Researcher: The site is a patch of beta strands and a short loop, where greasy side chains sit among polar and charged ones. How can a nanobody cover it while repaying the polar groups for the water they lose?

The target is 3-isopropylmalate dehydratase from Priestia, possibly just one domain of it: MSGAISIISIIPYTYVERKIKRTQKVTIQHSKDMCLYTDNIQTENDCFHINSIFDISYKCVSKESGFLYLHTNQGMFAYTIHTDPAAFIAAYKDIKKKG

The starting nanobody is: QVQLVESGGGPVEAGGSLRLSCAASGRTSSIGFMAWFRQAPGKEREFLSVLRWDDGKTSIADSVKGRFTMSRDPAKITVYLQMNGLKPEDTAVYYCAALSEPEGGGPLGVSQFDDWGQGTQVTVSS

This is the structural model for those sequences.
Amino acid sequence: MSGAISIISIIPYTYVERKIKRTQKVTIQHSKDMCLYTDNIQTENDCFHINSIFDISYKCVSKESGFLYLHTNQGMFAYTIHTDPAAFIAAYKDIKKKG
Amino acid sequence: QVQLVESGGGPVEAGGSLRLSCAASGRTSSIGFMAWFRQAPGKEREFLSVLRWDDGKTSIADSVKGRFTMSRDPAKITVYLQMNGLKPEDTAVYYCAALSEPEGGGPLGVSQFDDWGQGTQVTVSS
Repeated sequence: MSGAISIISIIPYTYVERKIKRTQKVTIQHSKDMCLYTDNIQTENDCFHINSIFDISYKCVSKESGFLYLHTNQGMFAYTIHTDPAAFIAAYKDIKKKG
Repeated sequence: QVQLVESGGGPVEAGGSLRLSCAASGRTSSIGFMAWFRQAPGKEREFLSVLRWDDGKTSIADSVKGRFTMSRDPAKITVYLQMNGLKPEDTAVYYCAALSEPEGGGPLGVSQFDDWGQGTQVTVSS
């Protein structure tokens, strides 16, 4: 099995790990990649077959950030992004048109 | 803080229908998402449906797709769960939950929801 699977589109996302230590809240921010392939989307912890995704949408929260939402058969997934998602969403929609 | 009150549960015959309601009050302007979960005796709380408040888009669990539909009335700050074709295995306490802002790295799971209703019992007899 030697097939190369090419990333069609990639978008970085961040998430926050929140800890409460005694009376203080500690916040750690992580950066990861969401990768779109022909038949799936992969993140740090999840792999979504394209057919399990009903829609991908974006909500701007500030000038520099927003949420990318994956509406799936396993619920809604929310990913904080700091870059323009237009190319990623467009690539996803192109795949859905062909499927 | 958001207060949530479920209603519409009760006994129902198999094959029947129920419509659950969940009215929100308090700091409702902070609501980003509302969701329905259920918990059968001896089982963990199970995701059923979630609605994004600003555009009304929903996701629904495969186990109830085609039978359950989530909707909202934004004027009343209320969400609904229309349950059709009910089966004895749908017997559970049904919970409404609200979330203001996601953690941003994955699913909107049980642990992320800030506010919960008291639950409403649905009992489906054969």

Modeller: The structures and the gains or losses in binding all come from computation, with no measurement to confirm them. Numbering runs sequentially along each chain, without an antibody scheme. Each candidate is compared with the baseline, the best design so far. That is initially the starting nanobody, which has no reliable placement on the target.

Researcher: What does Pro102Tyr do in the nanobody's CDR3?

Modeller: It is predicted to weaken binding, so the baseline stays. The swap trades a ring that restrains the backbone for a large aromatic side chain. Neither version docks convincingly, so contacts cannot explain the difference.

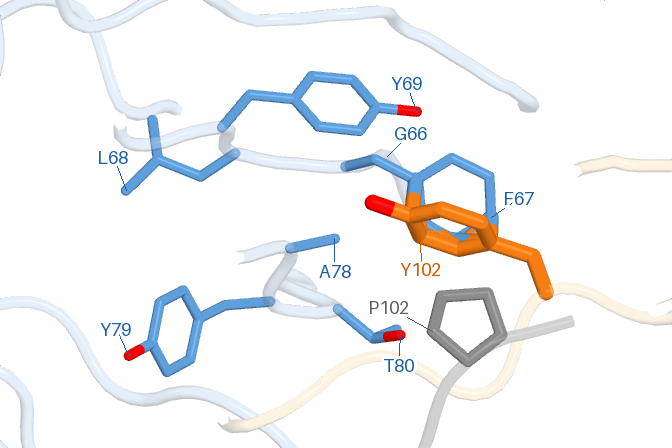
Pro102Tyr near target Phe67 and Tyr69, with the old binder laid onto the new pose, the old side chain in gray, the new in orange and target residues in blue. Each close-up shows one of several predicted models, with close polar atoms joined by dashes; the text follows the consensus of the predictions, so the two can differ.

Researcher: And Val50Glu, in CDR2?

Modeller: That candidate is a poorer predicted binder and is dropped. The pose is uncertain before and after. A carboxylate is costly to bury where a small hydrophobic group used to be, but that is only a possible reason.

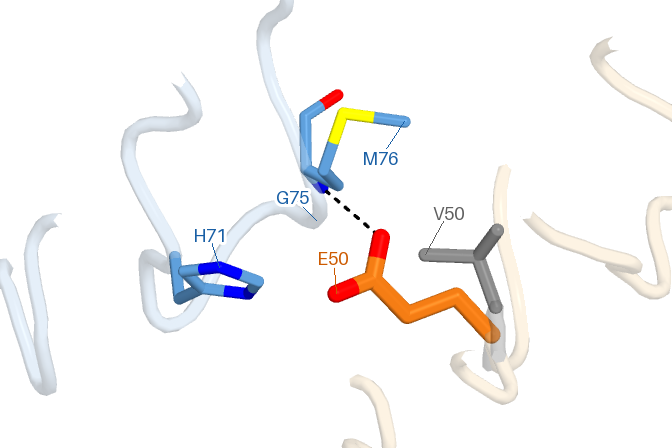
Val50Glu with target His71, Gly75 and Met76.

Researcher: What about Asp54Lys in CDR2 together with Gly104Asp in CDR3?

Modeller: The pair scores below the baseline. One swap reverses a charge, and the other adds a charge while restricting a flexible backbone. With both made at once and no settled pose, I cannot assign the loss to either.

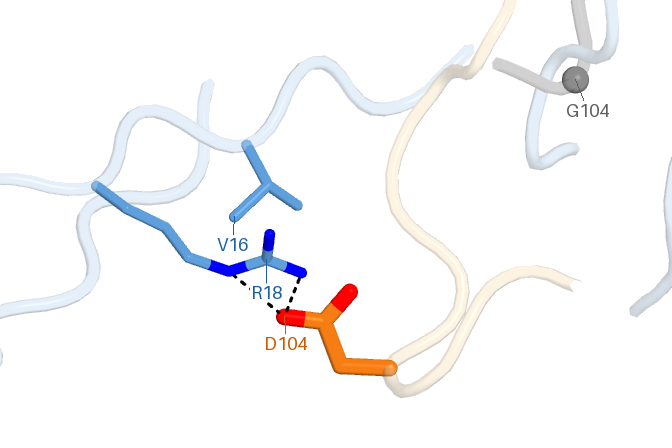
Gly104Asp near target Val16 and Arg18, with the old binder laid onto the new pose.

Researcher: Suppose CDR3 takes Glu101Asp and Glu103Ala.

Modeller: Together they are predicted to be damaging, and neither is kept. They shorten one acidic side chain and remove another. The nanobody's position remains unresolved, so I have no contact to blame.

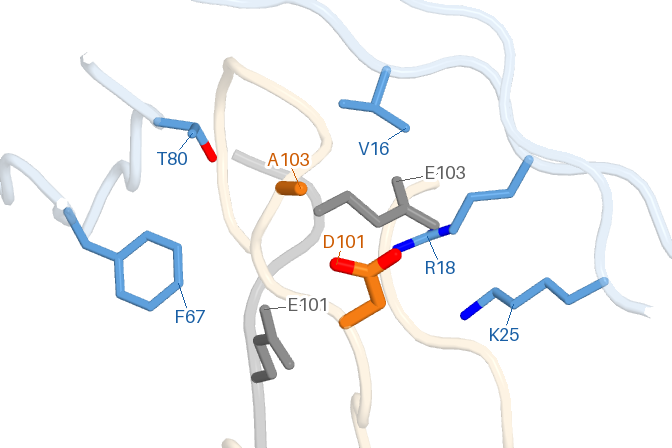
Glu101Asp and Glu103Ala with target Arg18, Lys25, Phe67 and Thr80.

Researcher: How does Thr58Met fare in CDR2?

Modeller: It is predicted to strengthen binding and becomes the baseline. The nanobody now has a credible pose, although Met58 itself only grazes target His71. So little contact hardly explains the gain. Replacing a branched polar residue with a flexible hydrophobic one may instead change how CDR2 sits.

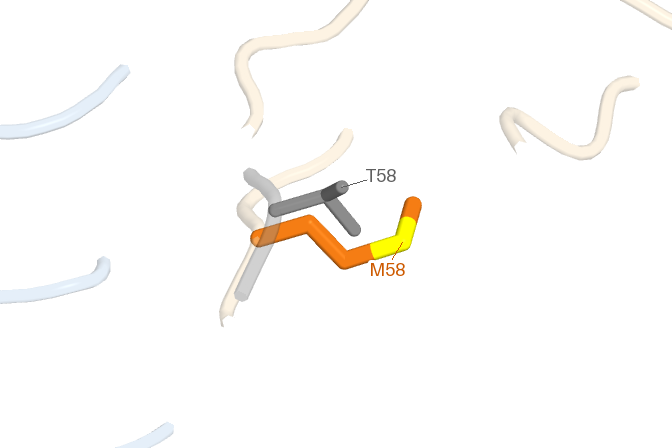
Thr58Met, with no target residue close enough to be drawn.

Researcher: What happens with Gly106Glu in CDR3?

Modeller: Predicted binding weakens sharply, so Gly106 stays. In the baseline, its backbone hydrogen-bonds to the backbone of target Ala78, which lies in a strand. With glutamate, the pose is no longer dependable. I infer that this close approach needs glycine's small size or its freedom to bend.

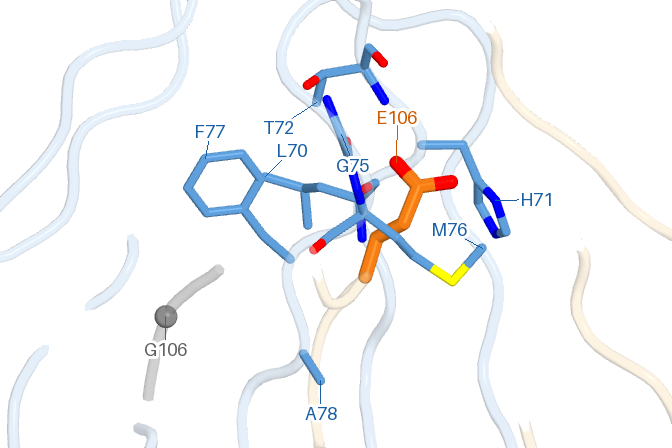
Gly106Glu near target Met76, Phe77 and Ala78, with the variant laid onto the earlier design's pose.

Researcher: And Arg52Leu with Lys57Ile, both in CDR2?

Modeller: This candidate scores below the baseline and is set aside. Arg52 hydrogen-bonds to target Ser57 and rests against target Tyr69, while Lys57 forms a salt bridge with target Asp55 and leans on target His71. Leucine and isoleucine offer hydrocarbon but cannot make those polar links, and the docking becomes uncertain. The lost links are a plausible cause, though the two swaps cannot be separated.

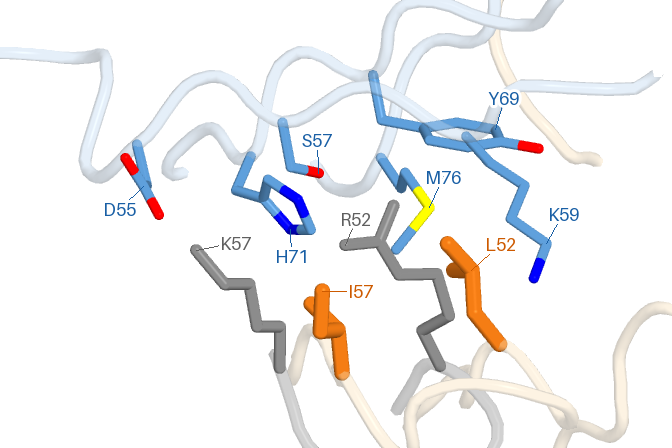
Arg52Leu and Lys57Ile with target Asp55, Ser57, Tyr69 and His71.

Researcher: What does Asp54Asn do in the same loop?

Modeller: It is predicted to be damaging, so the aspartate remains. Asp54 makes a salt bridge with target Lys59. Asparagine has nearly the same shape but no charge, and it leaves the nanobody without a clear placement. That suggests the negative charge matters, which also fits the earlier candidate carrying lysine here.

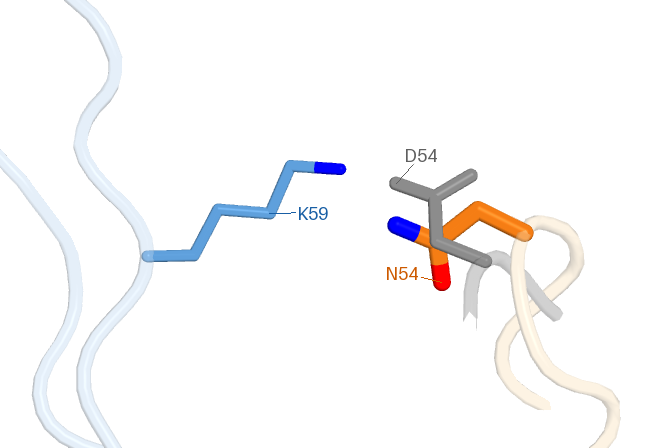
Asp54Asn with target Lys59.

Researcher: How about Pro107His in CDR3?

Modeller: That gives a better predicted binder, and it is carried forward alongside Met58. Proline lies against target Phe77. Histidine keeps that contact and adds a hydrogen bond to the backbone of target Gln74, which proline has no donor to make. The nanobody's Val50 also gains contact with target Gly75. A polar ring probably suits this spot because it can serve both an aromatic neighbour and the loop backbone.

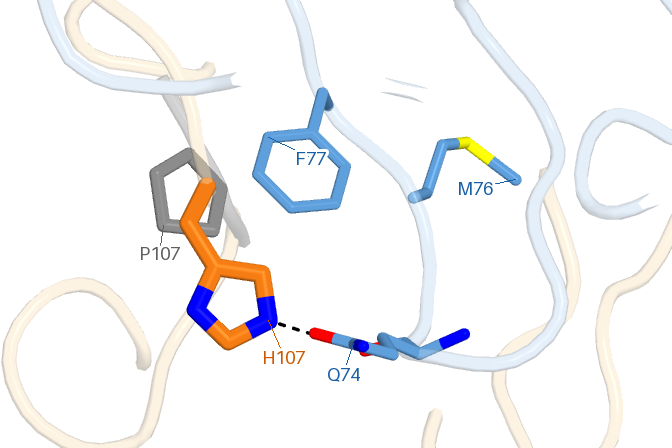
Pro107His with target Gln74, Met76 and Phe77.

Researcher: What comes of Gly104Ala, also in CDR3?

Modeller: The swap is predicted to weaken binding and is not kept. Gly104 makes a backbone hydrogen bond with the backbone of target Thr80, whereas alanine holds no lasting contact with the target. Even a methyl group may be enough to shift the loop away from that strand.

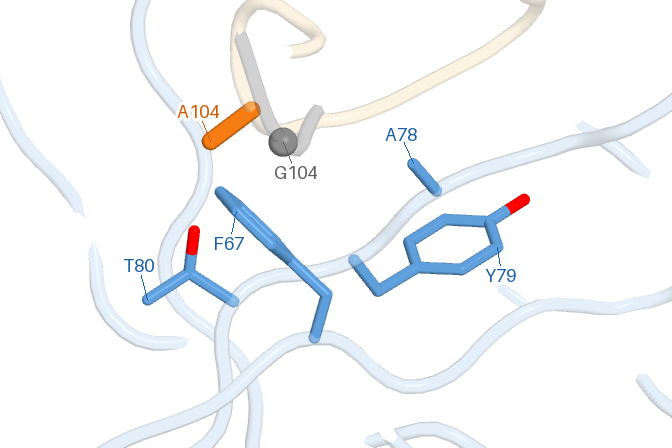
Gly104Ala with target Phe67, Ala78, Tyr79 and Thr80.

Researcher: And Gly32Ala, in CDR1?

Modeller: It scores above the baseline and takes its place. Neither residue has a persistent contact with the target, but the interface shifts elsewhere. The nanobody's Ser59 gains target His71 and loses target Gly75, its Lys57 leaves target His71, and its Glu101 leaves target Phe67. Those changes do not clearly explain the gain. Alanine may help by making CDR1 less flexible.

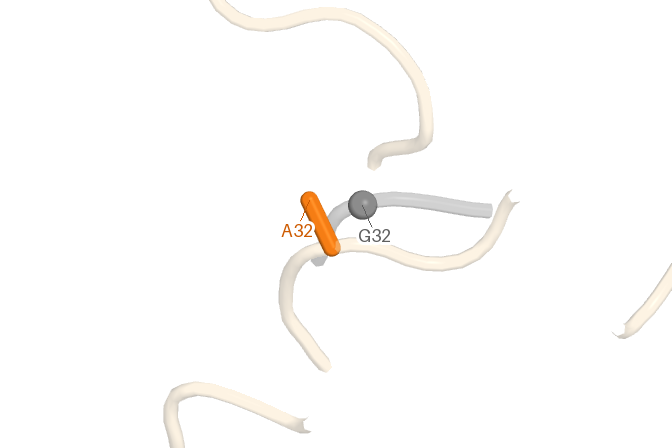
Gly32Ala, with no target residue near enough to be shown.

Researcher: What is the effect of Leu108Arg in CDR3?

Modeller: It makes a much poorer predicted binder, so leucine stays. Leu108 pairs its backbone with that of target Met76 and nestles against target Met76 and Ala78. With arginine, no trustworthy pose remains. A long, charged side chain probably fits badly on this nonpolar patch and may disrupt the backbone pairing too.

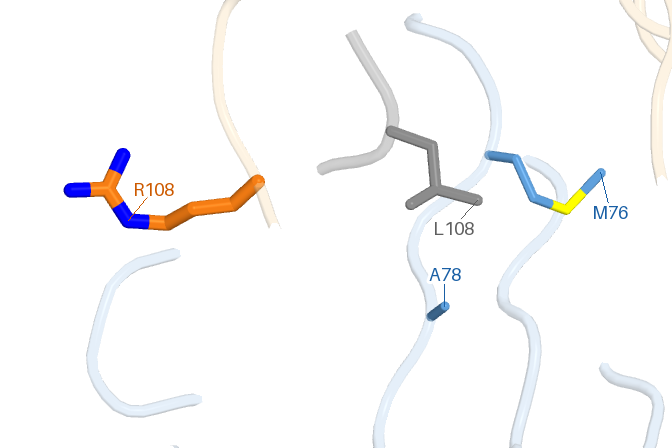
Leu108Arg near target Met76 and Ala78, with the variant laid onto the earlier design's pose.

Researcher: How does Pro102Leu compare in that loop?

Modeller: It scores far below the baseline and is discarded. Pro102 sits against the rings of target Phe67 and Tyr69, while the leucine version cannot be placed with confidence. Since tyrosine also fared worse here, hydrophobic bulk seems insufficient. Proline's compact shape or its restraint on the backbone may be what counts.

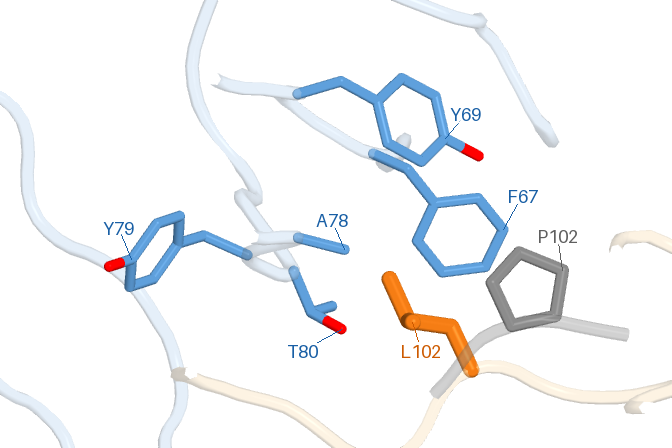
Pro102Leu with target Phe67, Tyr69 and Ala78.

Researcher: And Gly104Tyr?

Modeller: That swap is predicted to be severely damaging, and glycine is retained. In this baseline, Gly104 only brushes target Thr14, Phe67, Ala78, Tyr79 and Thr80. Tyrosine does not turn that proximity into a snug fit, and the pose becomes doubtful. Together with the alanine result and the pair that included aspartate, this suggests that the loop needs glycine's flexibility or has little room for a side chain.

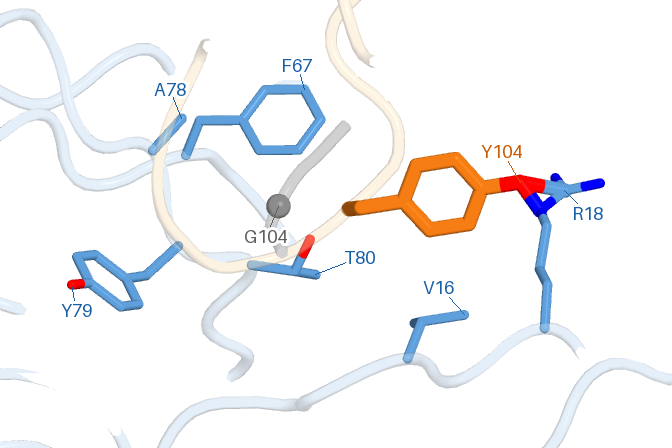
Gly104Tyr with target Phe67, Ala78, Tyr79 and Thr80.

Researcher: What about Val50Leu in CDR2?

Modeller: It is predicted to weaken binding greatly, so the baseline is unchanged. Valine touches target Gly75 and Met76, but leucine keeps only Met76. The nanobody's Phe47 also loses target Gln74 and Gly75, and its Ser59 loses target Phe54. The longer side chain may hold the target's loop away from the nanobody. Glutamate, also longer than valine, fared worse here as well.

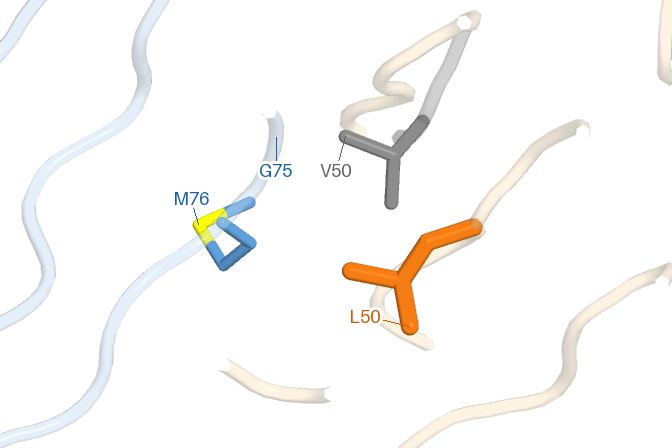
Val50Leu with target Gly75 and Met76.

Researcher: Suppose Leu99Ile and Phe113Tyr are made together in CDR3.

Modeller: The pair is predicted to be advantageous, and both enter the baseline. Neither position is in steady contact with the target, before or after. Elsewhere, the nanobody's framework residue Ile60 gains target Phe54, while its Pro102 loses target Phe67. The added branching near the backbone or the new hydroxyl might adjust how the loop is supported, but the contacts do not settle the cause, and neither swap can take the credit alone.

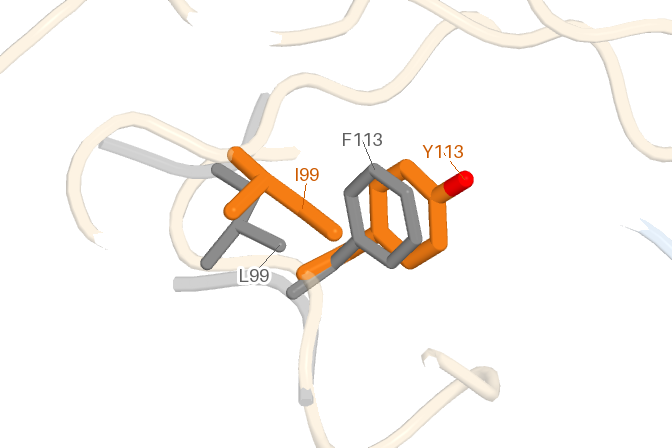
Leu99Ile and Phe113Tyr, with no target residue close enough to be drawn.

Researcher: What does His107Pro do in CDR3?

Modeller: The result is a far poorer predicted binder, so histidine stays. His107 hydrogen-bonds to the backbone of target Gln74 and lies against target Phe77. Restoring proline removes the donor, and the nanobody loses its well-defined pose. This agrees with the earlier gain from histidine, although proline did allow a pose then, so its cost seems to depend on the surrounding sequence.

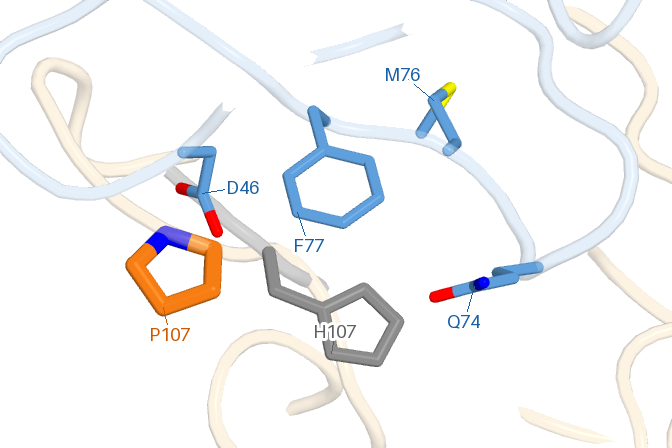
His107Pro with target Gln74, Met76 and Phe77.

Researcher: Which design comes out best overall?

Modeller: The one carrying Gly32Ala, Thr58Met, Leu99Ile, Pro107His and Phe113Tyr. It is a far better predicted binder than the start, and its interface is modelled with confidence.

Its sequence is: QVQLVESGGGPVEAGGSLRLSCAASGRTSSIAFMAWFRQAPGKEREFLSVLRWDDGKMSIADSVKGRFTMSRDPAKITVYLQMNGLKPEDTAVYYCAAISEPEGGGHLGVSQYDDWGQGTQVTVSS

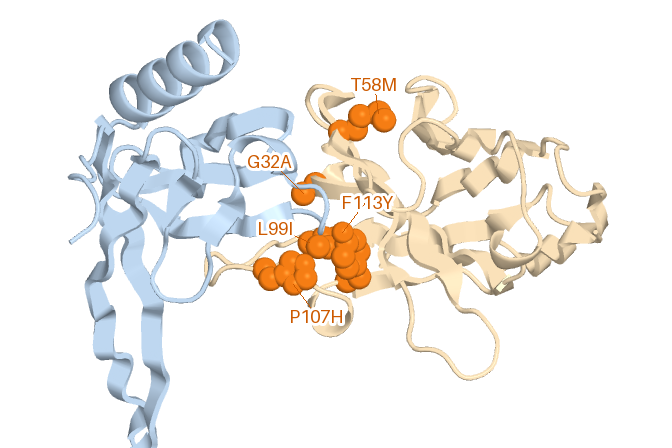
The whole final complex, with the target in pale blue, the binder in pale orange and the side chains that differ from the start as orange spheres.

Researcher: So what does this target want from a binder?

Modeller: The predictions favor a CDR3 that pairs backbone to backbone with a target strand. The nanobody's Gly105 and Gly106 bond to target Ala78, and its Leu108 bonds to target Met76 while covering both residues with a nonpolar side chain. Its position 107 favors histidine, which donates a hydrogen bond to the backbone of target Gln74 and rests on target Phe77.

In CDR2, they favor matched polar partners: Arg52 with target Ser57, Asp54 with target Lys59, and Lys57 with target Asp55. The small, hydrophobic Val50 fits against target Gly75 and Met76.

Other nanobody contacts complete the modelled interface, though no swap probes them. Phe33 meets target Tyr69 and Met76, and Phe47 covers the target loop from Asn73 to Gly75. Ser59 hydrogen-bonds to the backbone of target Thr72, Asp62 bonds to target Asn73, and Ile60 and Lys65 lie against target Phe54.

The predictions argue against adding side chains at the nanobody's Gly104 or Gly106, replacing Pro102 with something bulkier, lengthening Val50, putting a charge at Leu108 or stripping the charges from CDR2. They leave room for modest swaps away from the contact surface, provided the backbone pairing and salt bridges are preserved.